Mutations in an antibody Fv modeled against a Thalassospira peptidase-domain protein

The target was the peptidase S24/S26A/S26B/S26C domain-containing protein from Thalassospira.

Target sequence: MTKYQALIGSLATTGTGTMKCFGSSMLPLLPNPSVCEYKRESTYRVGDIVFCKVNGRFIDAHKITKIGPDGRFMISNNHGHDNGWTRTIYGRVVRATAKDGAVSEFASRG

Starting Fv (H: heavy, L: light, each chain numbered sequentially; target residues carry no prefix): VH: DVQLQESGPGLVKPSQSLSLTCSVTGYSITSGVLESWIRQFPGNKLEWMGYISDEGYTSFNPSLKSRFSITRDTSKNQFFLKLNSVTTEDTATYYCTRFDYLGGLKIFWGQGTSVTVSS VL: DIQLTQTTSSLSASLGDRVTISCRASQDIINFLNWYQQKPDGTVKLLIYYASRLQSGVPSRFTASGSGRDYSLAISNLEQEDIATYFCQQWLSSPWTFGGGTKLEIK

Here is the predicted structure of the unmutated complex.
């Protein structure tokens, strides 16, 4: 079972899950590396950092930058590079924990 | 400790290009790094100009459009500003900065270098 | 673009006082806010990152708090060396933006 299949399963059954994320594509919002906690939501908003699938490829954690009139989401990294439109969002990052234990919270919108 | 020092000309004529160098010294991380240029206008307003990441991702302030670029030379621990077609409105103090982000964020600033655009 | 407003552009206080400097964002920035000190000679250093985290080497008399759109920096037991301009900066969204600054003078 891949890490993606495990996280999809956890999100489907409990509504939450974790996955370690790597790379600089979400700097400075997500340190490299980060252990990300995800929550499955009924709705998603511009600015959410999401685990998703775009054009057949899994994306660990990228940002929703637009919502189209047909309800699809534009997924982009934090540096302005677009991955593409998708309907497939598995969950959003609610917390990220850096290697030294520092925590960034994304849990509340208000 | 990481230290940053700007260098370059203090005076540039309108329509020419401004080029500045930031030299980085001291021991620091090589991953989780954003290196930026920030300028301060007369009257103290600060403007972030853009950054380059350790993997080469760039992001630029749209106010600078295509006039501005950042490049780097990792073998010399330097990064560079180029600003084309300058006007007197580009007169400012230019700072280089570096985010070292391994968890706890450390931000280092150079001392700033004054640039006047005048004929 | 996310705008940051520091409504107090200058403030005067006495040695030993406690002062509070405010910063309001045009939208929720979920604690992606830094505080910087710029000394009169132009040197700048980070005081606080991520809304409330004190940078290593910064005196504990500097504290900060806030959430959502409203953030503040407090300086207690003011010392002569605290004469500076204080800027907030958001780093949630590009372009990164700064507040207009609050100049602190000791009378």
């Amino acid at each position: 079972m891949t890490k993606y299949q495990a996280l999809i399963g956890s999100l489907a059954t409990t509504g939450t899950g974790t996955m370690k994320c790597f790379g600089s594509s979400m700097l400075p919002l997500l340190p490299n590396p980060s252990v990300c906690e995800y929550k499955r939501e009924s709705t998603y908003r511009v600015g959410d950092i999401v685990f998703c699938k775009v054009n057949g490829r899994f994306i660990d954690a990228h940002k929703i930058t637009k919502i189209g009139p047909d309800g699809r989401f534009m997924i982009s990294n934090n540096h302005g590079h677009d991955n593409g439109w998708t309907r497939t969002i598995y969950g959003r990052v609610v917390r990220a924990t850096a290697k030294d234990g520092a925590v960034s919270e994304f849990a509340s919108r208000g | 400790d990481v230290q940053l020092q700007e260098s370059g000309p203090g005076l540039v004529k309108p329509s020419q290009s401004l080029s500045l160098t930031c030299s980085v010294t001291g021991y620091s991380i090589t991953s989780g790094v954003l290196e930026s240029w920030i300028r301060q206008f007369p009257g103290n307003k600060l403007e972030w100009m853009g950054y380059i990441s350790d993997e080469g991702y760039t992001s630029f302030n749209p106010s600078l459009k295509s006039r501005f670029s950042i490049t780097r030379d990792t073998s010399k621990n330097q990064f560079f500003l180029k600003l084309n077609s300058v006007t007197t409105e580009d007169t400012a103090t230019y700072y280089c900065t570096r985010f070292d982000y391994l968890g706890g964020l450390k931000i280092f600033w150079g001392q700033g270098t004054s640039v006047t655009v005048s004929s | 673009d996310i705008q940051l407003t520091q409504t107090t552009s200058s403030l005067s206080a006495s040695l030993g006082d406690r002062v509070t400097i405010s910063c309001r964002a045009s939208q929720d920035i979920i604690n992606f806010l830094n505080w910087y000190q710029q000394k009169p000679d132009g040197t700048v250093k980070l005081l606080i990152y991520y809304a409330s985290r004190l940078q290593s080497g910064v005196p504990s008399r500097f504290t900060a708090s806030g959430s959502g759109r409203d953030y503040s920096l407090a300086i207690s037991n003011l010392e002569q060396e605290d004469i500076a301009t204080y800027f907030c900066q958001q780093w949630l969204s590009s372009p990164w933006t700064f507040g207009g600054g609050t100049k602190l003078e000791i009378k």

All structures and binding effects were computed, and none was tested experimentally.

The first design combined H:G32F, H:S53Q and H:T58F. Its predicted affinity came out far behind that of the starting Fv. The original residues, in CDR-H1 and CDR-H2, had only grazed L27, S24 and H79, respectively. Enlarging all three may have crowded the interface, but the variant could not be placed reliably on the target.

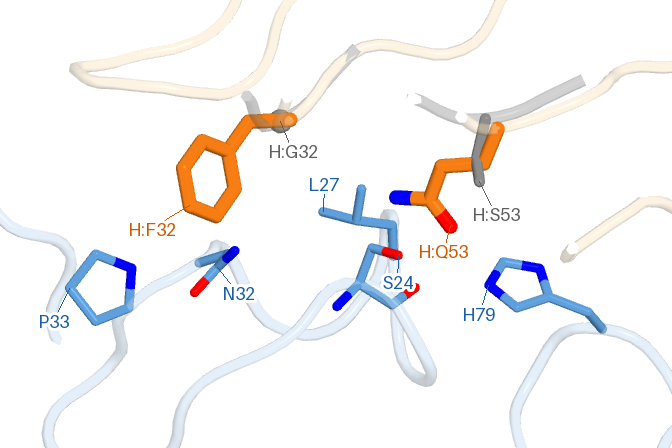
H:G32F and H:S53Q overlaid on the earlier pose near S24, L27 and N32, with old side chains gray, new ones orange and target residues blue. In every panel, a dashed line is a polar contact in that particular model; only those that persist from model to model count as bonds in the text.

With H:V33L, L:D28W and L:R53L, affinity probably sank far below the starting level. H:V33 and L:D28 had made marginal contacts, whereas L:R53 in CDR-L2 had hydrogen-bonded to the V103 backbone, which a leucine side chain cannot do. The binding mode was too uncertain to confirm this explanation.

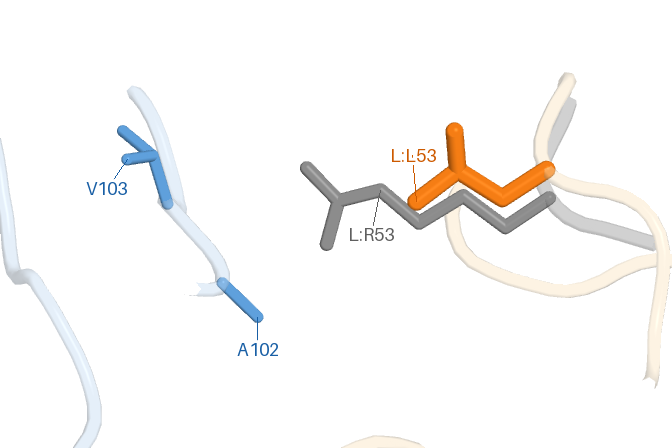
L:R53L overlaid on the earlier pose beside A102 and V103.

The design carrying H:E55S, H:L102I and L:F32E was expected to bind much more weakly than the starting Fv. H:E55 had hydrogen-bonded to S24, H:L102 had been peripheral, and L:F32 in CDR-L1 had rested against L29 and F106. No dependable pose emerged, although a charge would plausibly suit that hydrophobic pair poorly.

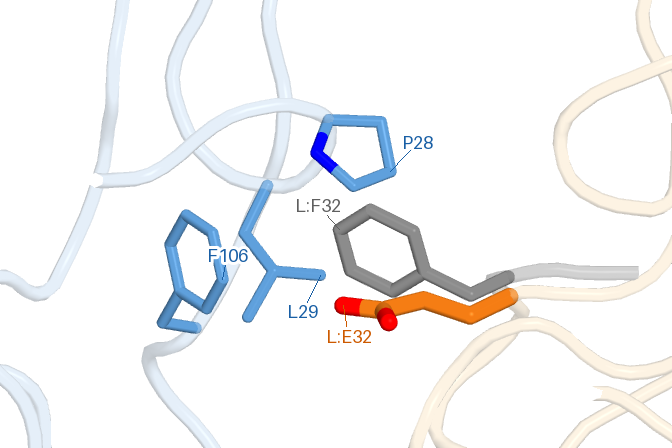
L:F32E overlaid on the earlier pose near P28, L29 and F106.

Once H:E55S, L:W91F and L:L92I were introduced, the Fv was predicted to bind far more loosely. In CDR-L3, L:W91 had lain against P28 and L:L92 against L29. Both replacements preserved hydrophobicity but altered shape, possibly spoiling the fit. The variant's own contacts could not be established.

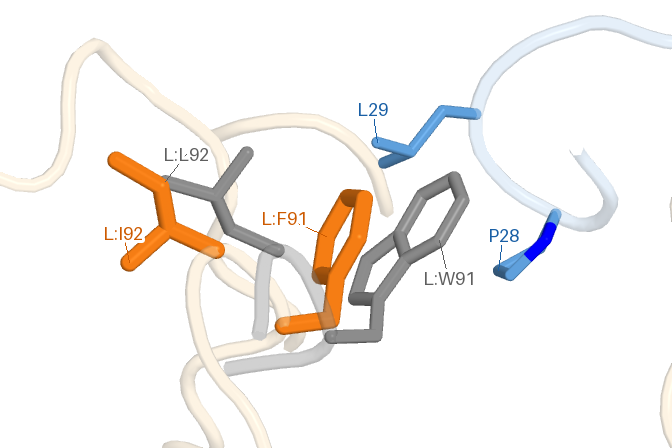
L:W91F and L:L92I overlaid on the earlier pose at P28 and L29.

For H:G32N, L:I30G and L:S94T, predicted binding went up. Where glycine had just reached L27, H:N32 fitted against L27, P31 and N32 and hydrogen-bonded to the N32 backbone. L:I30G gave up contact with F106 and lay near V46 and G47, while L:T94 made a new contact with G80. The pose shifted, bringing H:F99 onto P28. A compact amide seemed well suited to this loop, though the gain could not be assigned to one mutation. All three were carried forward in the best design so far.

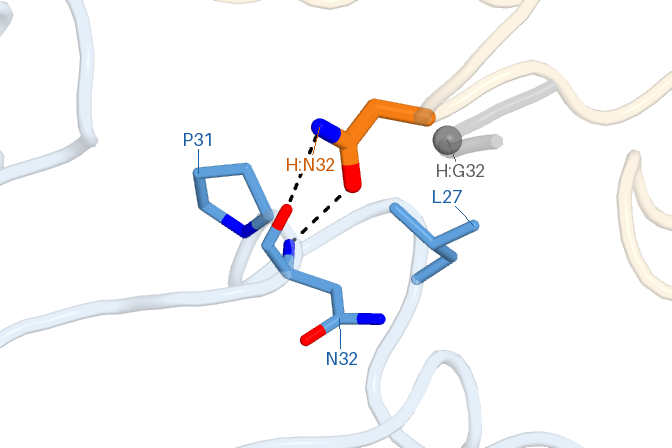
H:G32N with target residues L27, P31 and N32.

The modeled affinity of the H:Y51F, H:Y101G and L:Y50R design came out ahead of the best design so far. H:F51 stayed against H79 but lost the tyrosine's hydrogen bonds to the N78 and H79 backbone. H:Y101G in CDR-H3 surrendered packing with P31 and a hydrogen bond to S104, and L:R50 kept F106 while releasing L29. H:L34 regained P28, but these mostly lost contacts did not explain the improvement. All three mutations were retained.

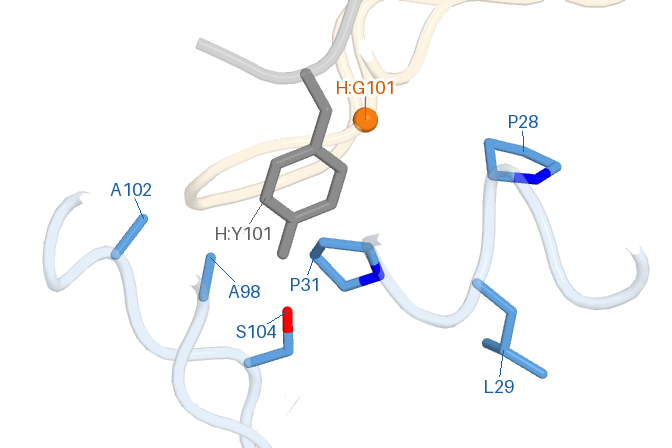
H:Y101G near P28, P31 and S104.

With H:S59R, L:N31D and L:S93G, affinity probably fell far below that of the best design so far. H:S59 had hydrogen-bonded to the H79 backbone and L:N31 to the R109 backbone, while L:S93 had brushed T65. Arginine's length, or aspartate's inability to donate a hydrogen bond, might have disrupted those bonds, but the modeled pose was unreliable.

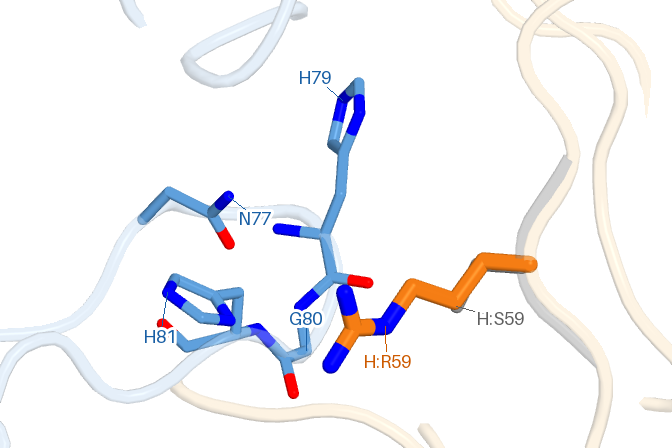
H:S59R overlaid on the earlier pose near H79 and G80.

The H:E55Y, H:L102F and L:W91I design was expected to bind much more weakly than the best design so far. H:Y55 still touched S24 but lacked the hydrogen bonds to S24 and N32, and H:F102 drew away from P31. L:I91 lost both the tryptophan's packing with P28 and L29 and its backbone hydrogen bond to K63, suggesting that this site needed a broad ring.

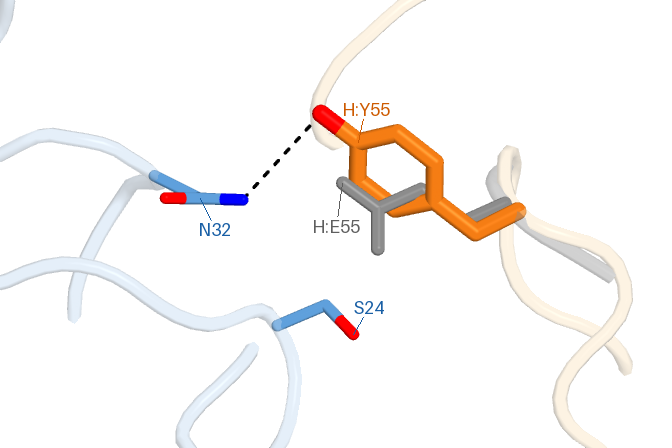
H:E55Y beside S24 and N32.

After L:D28N, L:R53K and L:S93Y, the Fv was predicted to hold the target far more loosely. The pose moved and none of the new residues kept a stable contact. L:D28 had rested on V46, and L:R53 had hydrogen-bonded to the E105 backbone. Lysine preserved the charge but perhaps lacked the reach and geometry of the guanidinium group.

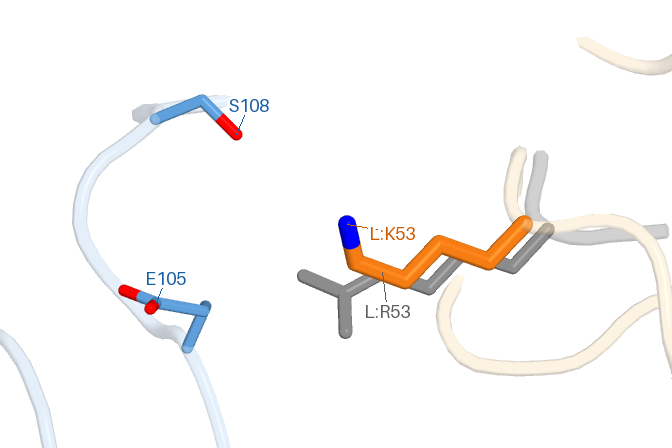
L:R53K near E105 and S108.

For L:I29R, L:F32W and L:S93L, computed binding dropped sharply. L:W32 kept the contacts with L29, G47 and K63, added I49 and hydrogen-bonded to the G47 backbone. L:L93 settled against T65, L:R29 remained marginal, and L:L92 lost V46. The contacts, mostly gains, did not account for the decline.

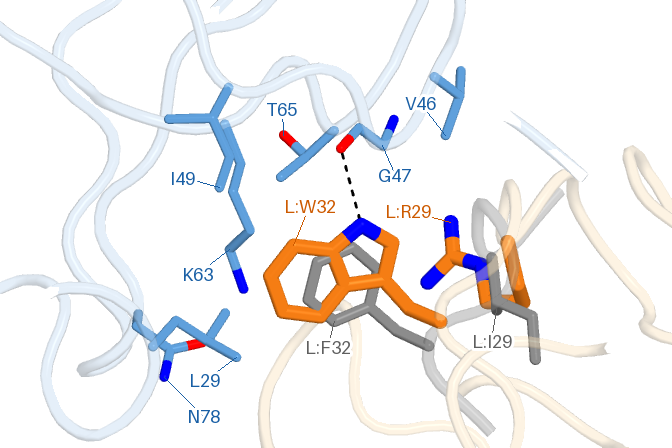
L:F32W and L:I29R near L29, V46, G47 and K63.

The predicted affinity of the H:F99W, H:L102I and L:G30I design came out far behind the best design so far. H:W99 stayed on P28, while H:I102 lost P31. L:I30 pressed against G47, the pose shifted, and neighboring L:D28 and L:F32 lost their contacts with V46, G47 and K63. Restoring a side chain at L:30 may have pushed CDR-L1 away from this surface.

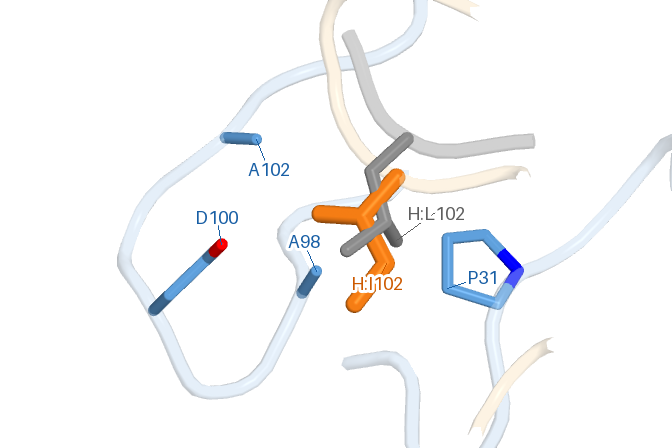
H:L102I near P31, A98, D100 and A102.

With L:R50Y, L:S52K and L:W91F, affinity probably slipped below that of the best design so far. L:Y50 recovered L29 alongside F106, and L:K52 only just reached G110. L:F91 kept the backbone hydrogen bond to K63 but no longer covered P28 and L29, again suggesting a need for the larger indole.

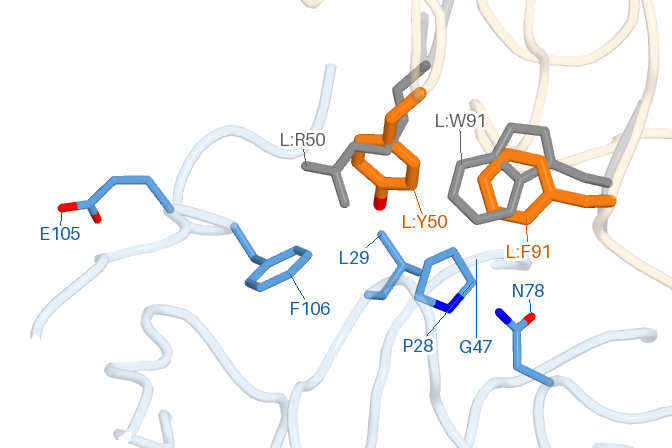
L:W91F and L:R50Y near P28, L29 and F106.

The H:L105R, L:D28L and L:I29V design was expected to bind far more weakly than the best design so far. H:R105 exchanged the leucine's packing with P28 for a hydrogen bond to the V103 backbone, and CDR-H3 gained backbone bonds to P28 and L29. The light-chain contacts with V46 changed little. The cost of burying a charge may have outweighed the new bonds.

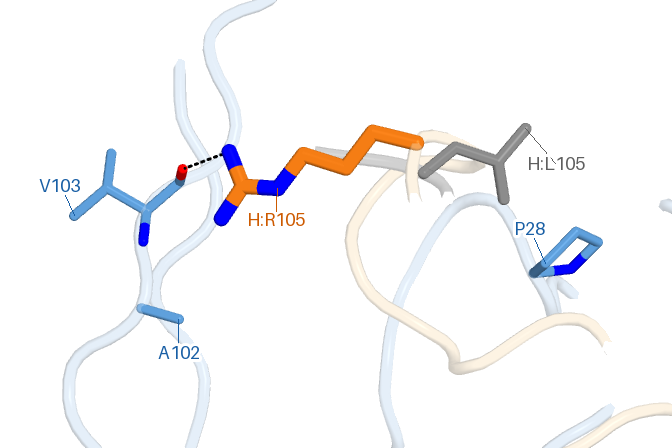
H:L105R near P28, A102 and V103.

Once H:E55D, L:G30Y and L:R53K were made, the Fv was predicted to bind much more loosely. The replaced residues had hydrogen-bonded to S24 and N32 (H:E55), skirted V46 and G47 (L:G30), and bonded to the E105 backbone (L:R53). Tyrosine may have been too bulky for the glycine's position, but no trustworthy pose was obtained.

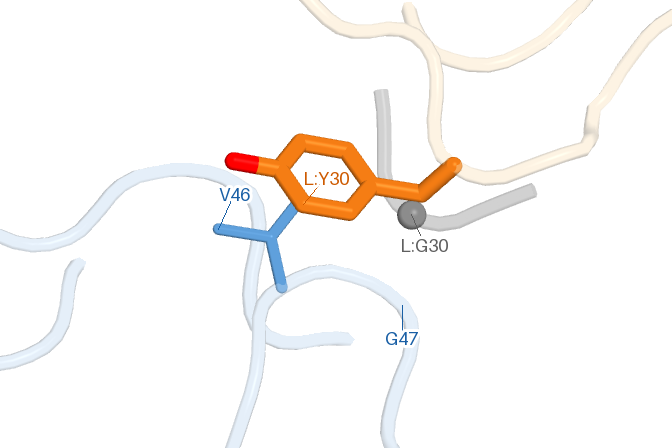
L:G30Y overlaid on the earlier pose at V46 and G47.

For H:E55S, H:G101R and H:L102G, predicted binding went up. Where glycine had made little contact, H:R101 lay along L27, P28 and P31 and hydrogen-bonded to S104 and the backbone of P28 and L29. Arginine seemed to suit this loop by pairing a nonpolar stem with a hydrogen-donating tip. H:G102 largely released P31, perhaps making room. H:S55 lost the bonds to S24 and N32, but H:D54 took over the one to S24. The presence of H:E55S here suggested that it need not have caused the earlier losses. All three mutations were carried forward.

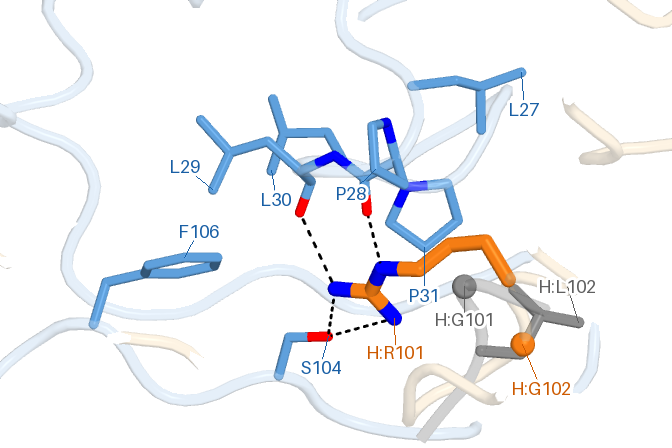
H:G101R and H:L102G with L27, P28, L29, P31 and S104.

The computed affinity of the H:G103S, L:Q27F and L:F32E design came out far behind the best design so far. H:S103 lost the glycine's backbone hydrogen bond to S104, and L:F27 lost a faint contact with T65. L:E32 retained L29 but not G47 or K63. Despite the nearby lysine, an acid appeared to be a poor substitute for the ring.

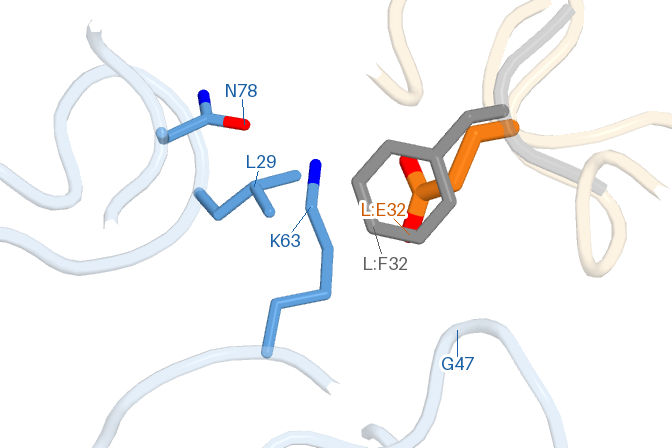
L:F32E near L29, G47 and K63.

With H:S55A, H:F99V and L:G30N, affinity probably sank far below that of the best design so far. H:A55 remained at the margin of S24. L:N30 gained packing and hydrogen bonds with R45 and V46, and L:D28 formed a salt bridge with R45. However, H:V99 scarcely reached P28 and L:L92 lost T65, so the polar gains may not have compensated for lost packing.

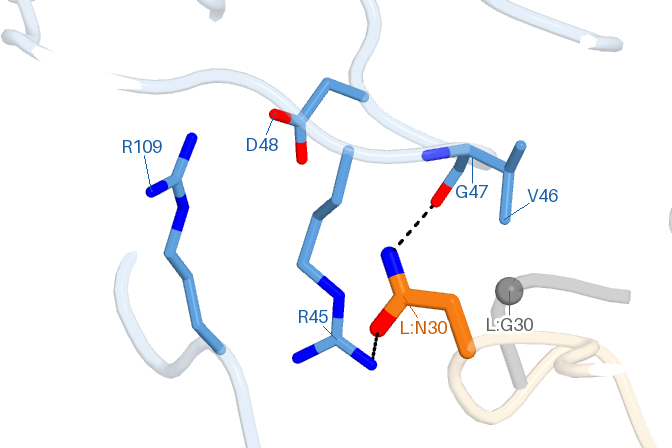
L:G30N beside R45, V46 and G47.

The H:N32D, H:F99W and H:R101F design was expected to bind much more weakly than the best design so far. H:D32 kept L27 and the bond to the N32 backbone but lost packing with P31 and N32. H:W99 remained on P28. H:F101 also touched P28 but lost L27, P31 and all of the arginine's hydrogen bonds, plausibly loosening the heavy chain's hold on this loop.

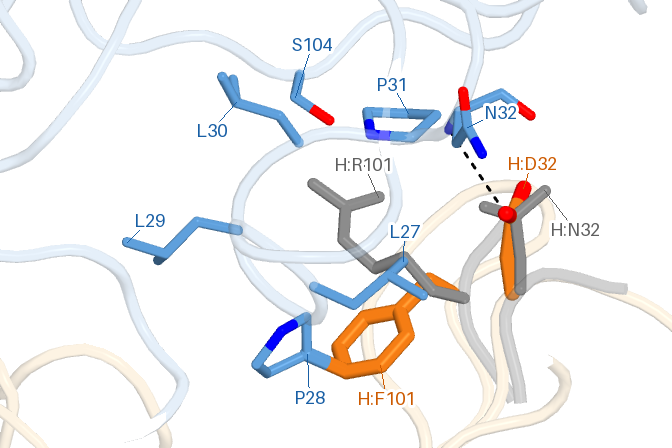
H:R101F and H:N32D near L27, P28, P31 and N32.

The best design overall carried H:G32N, H:Y51F, H:E55S, H:Y101R (by way of glycine), H:L102G, L:I30G, L:Y50R and L:S94T. Its interface was modeled with confidence, and it was predicted to bind far better than the starting Fv.

Final Fv: VH: DVQLQESGPGLVKPSQSLSLTCSVTGYSITSNVLESWIRQFPGNKLEWMGFISDSGYTSFNPSLKSRFSITRDTSKNQFFLKLNSVTTEDTATYYCTRFDRGGGLKIFWGQGTSVTVSS VL: DIQLTQTTSSLSASLGDRVTISCRASQDIGNFLNWYQQKPDGTVKLLIYRASRLQSGVPSRFTASGSGRDYSLAISNLEQEDIATYFCQQWLSTPWTFGGGTKLEIK

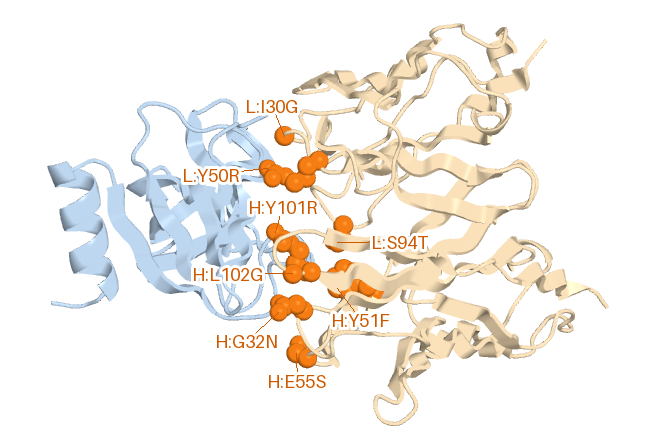
The final complex, with the target pale blue, the Fv pale orange and side chains differing from the start as orange spheres.

Because mutations were made in groups, preferences at single positions remained inferences. The predictions favored enclosing the target's L27–N32 loop with a compact amide at H:32, arginine at H:101, phenylalanine at H:99 and L:32, and tryptophan at L:91. Around this core they favored leucine at L:92 against V46, K63 and T65, phenylalanine at H:51 against H79, and arginine at L:50 against L29 and F106. Hydrogen bonds to the target backbone came from H:S59, L:N31 and L:R53, with H:D54 bonding to S24, and glycine was preferred at L:30, H:102 and H:103.

The predictions disfavored designs that shrank L:W91, resized H:F99, replaced L:R53 even with lysine, put an acid at L:32, or added a side chain at L:30 once the pose had shifted. Extra peripheral contacts did not by themselves raise predicted affinity, and the favored designs combined close packing on the loop around P28 with hydrogen bonds to its backbone.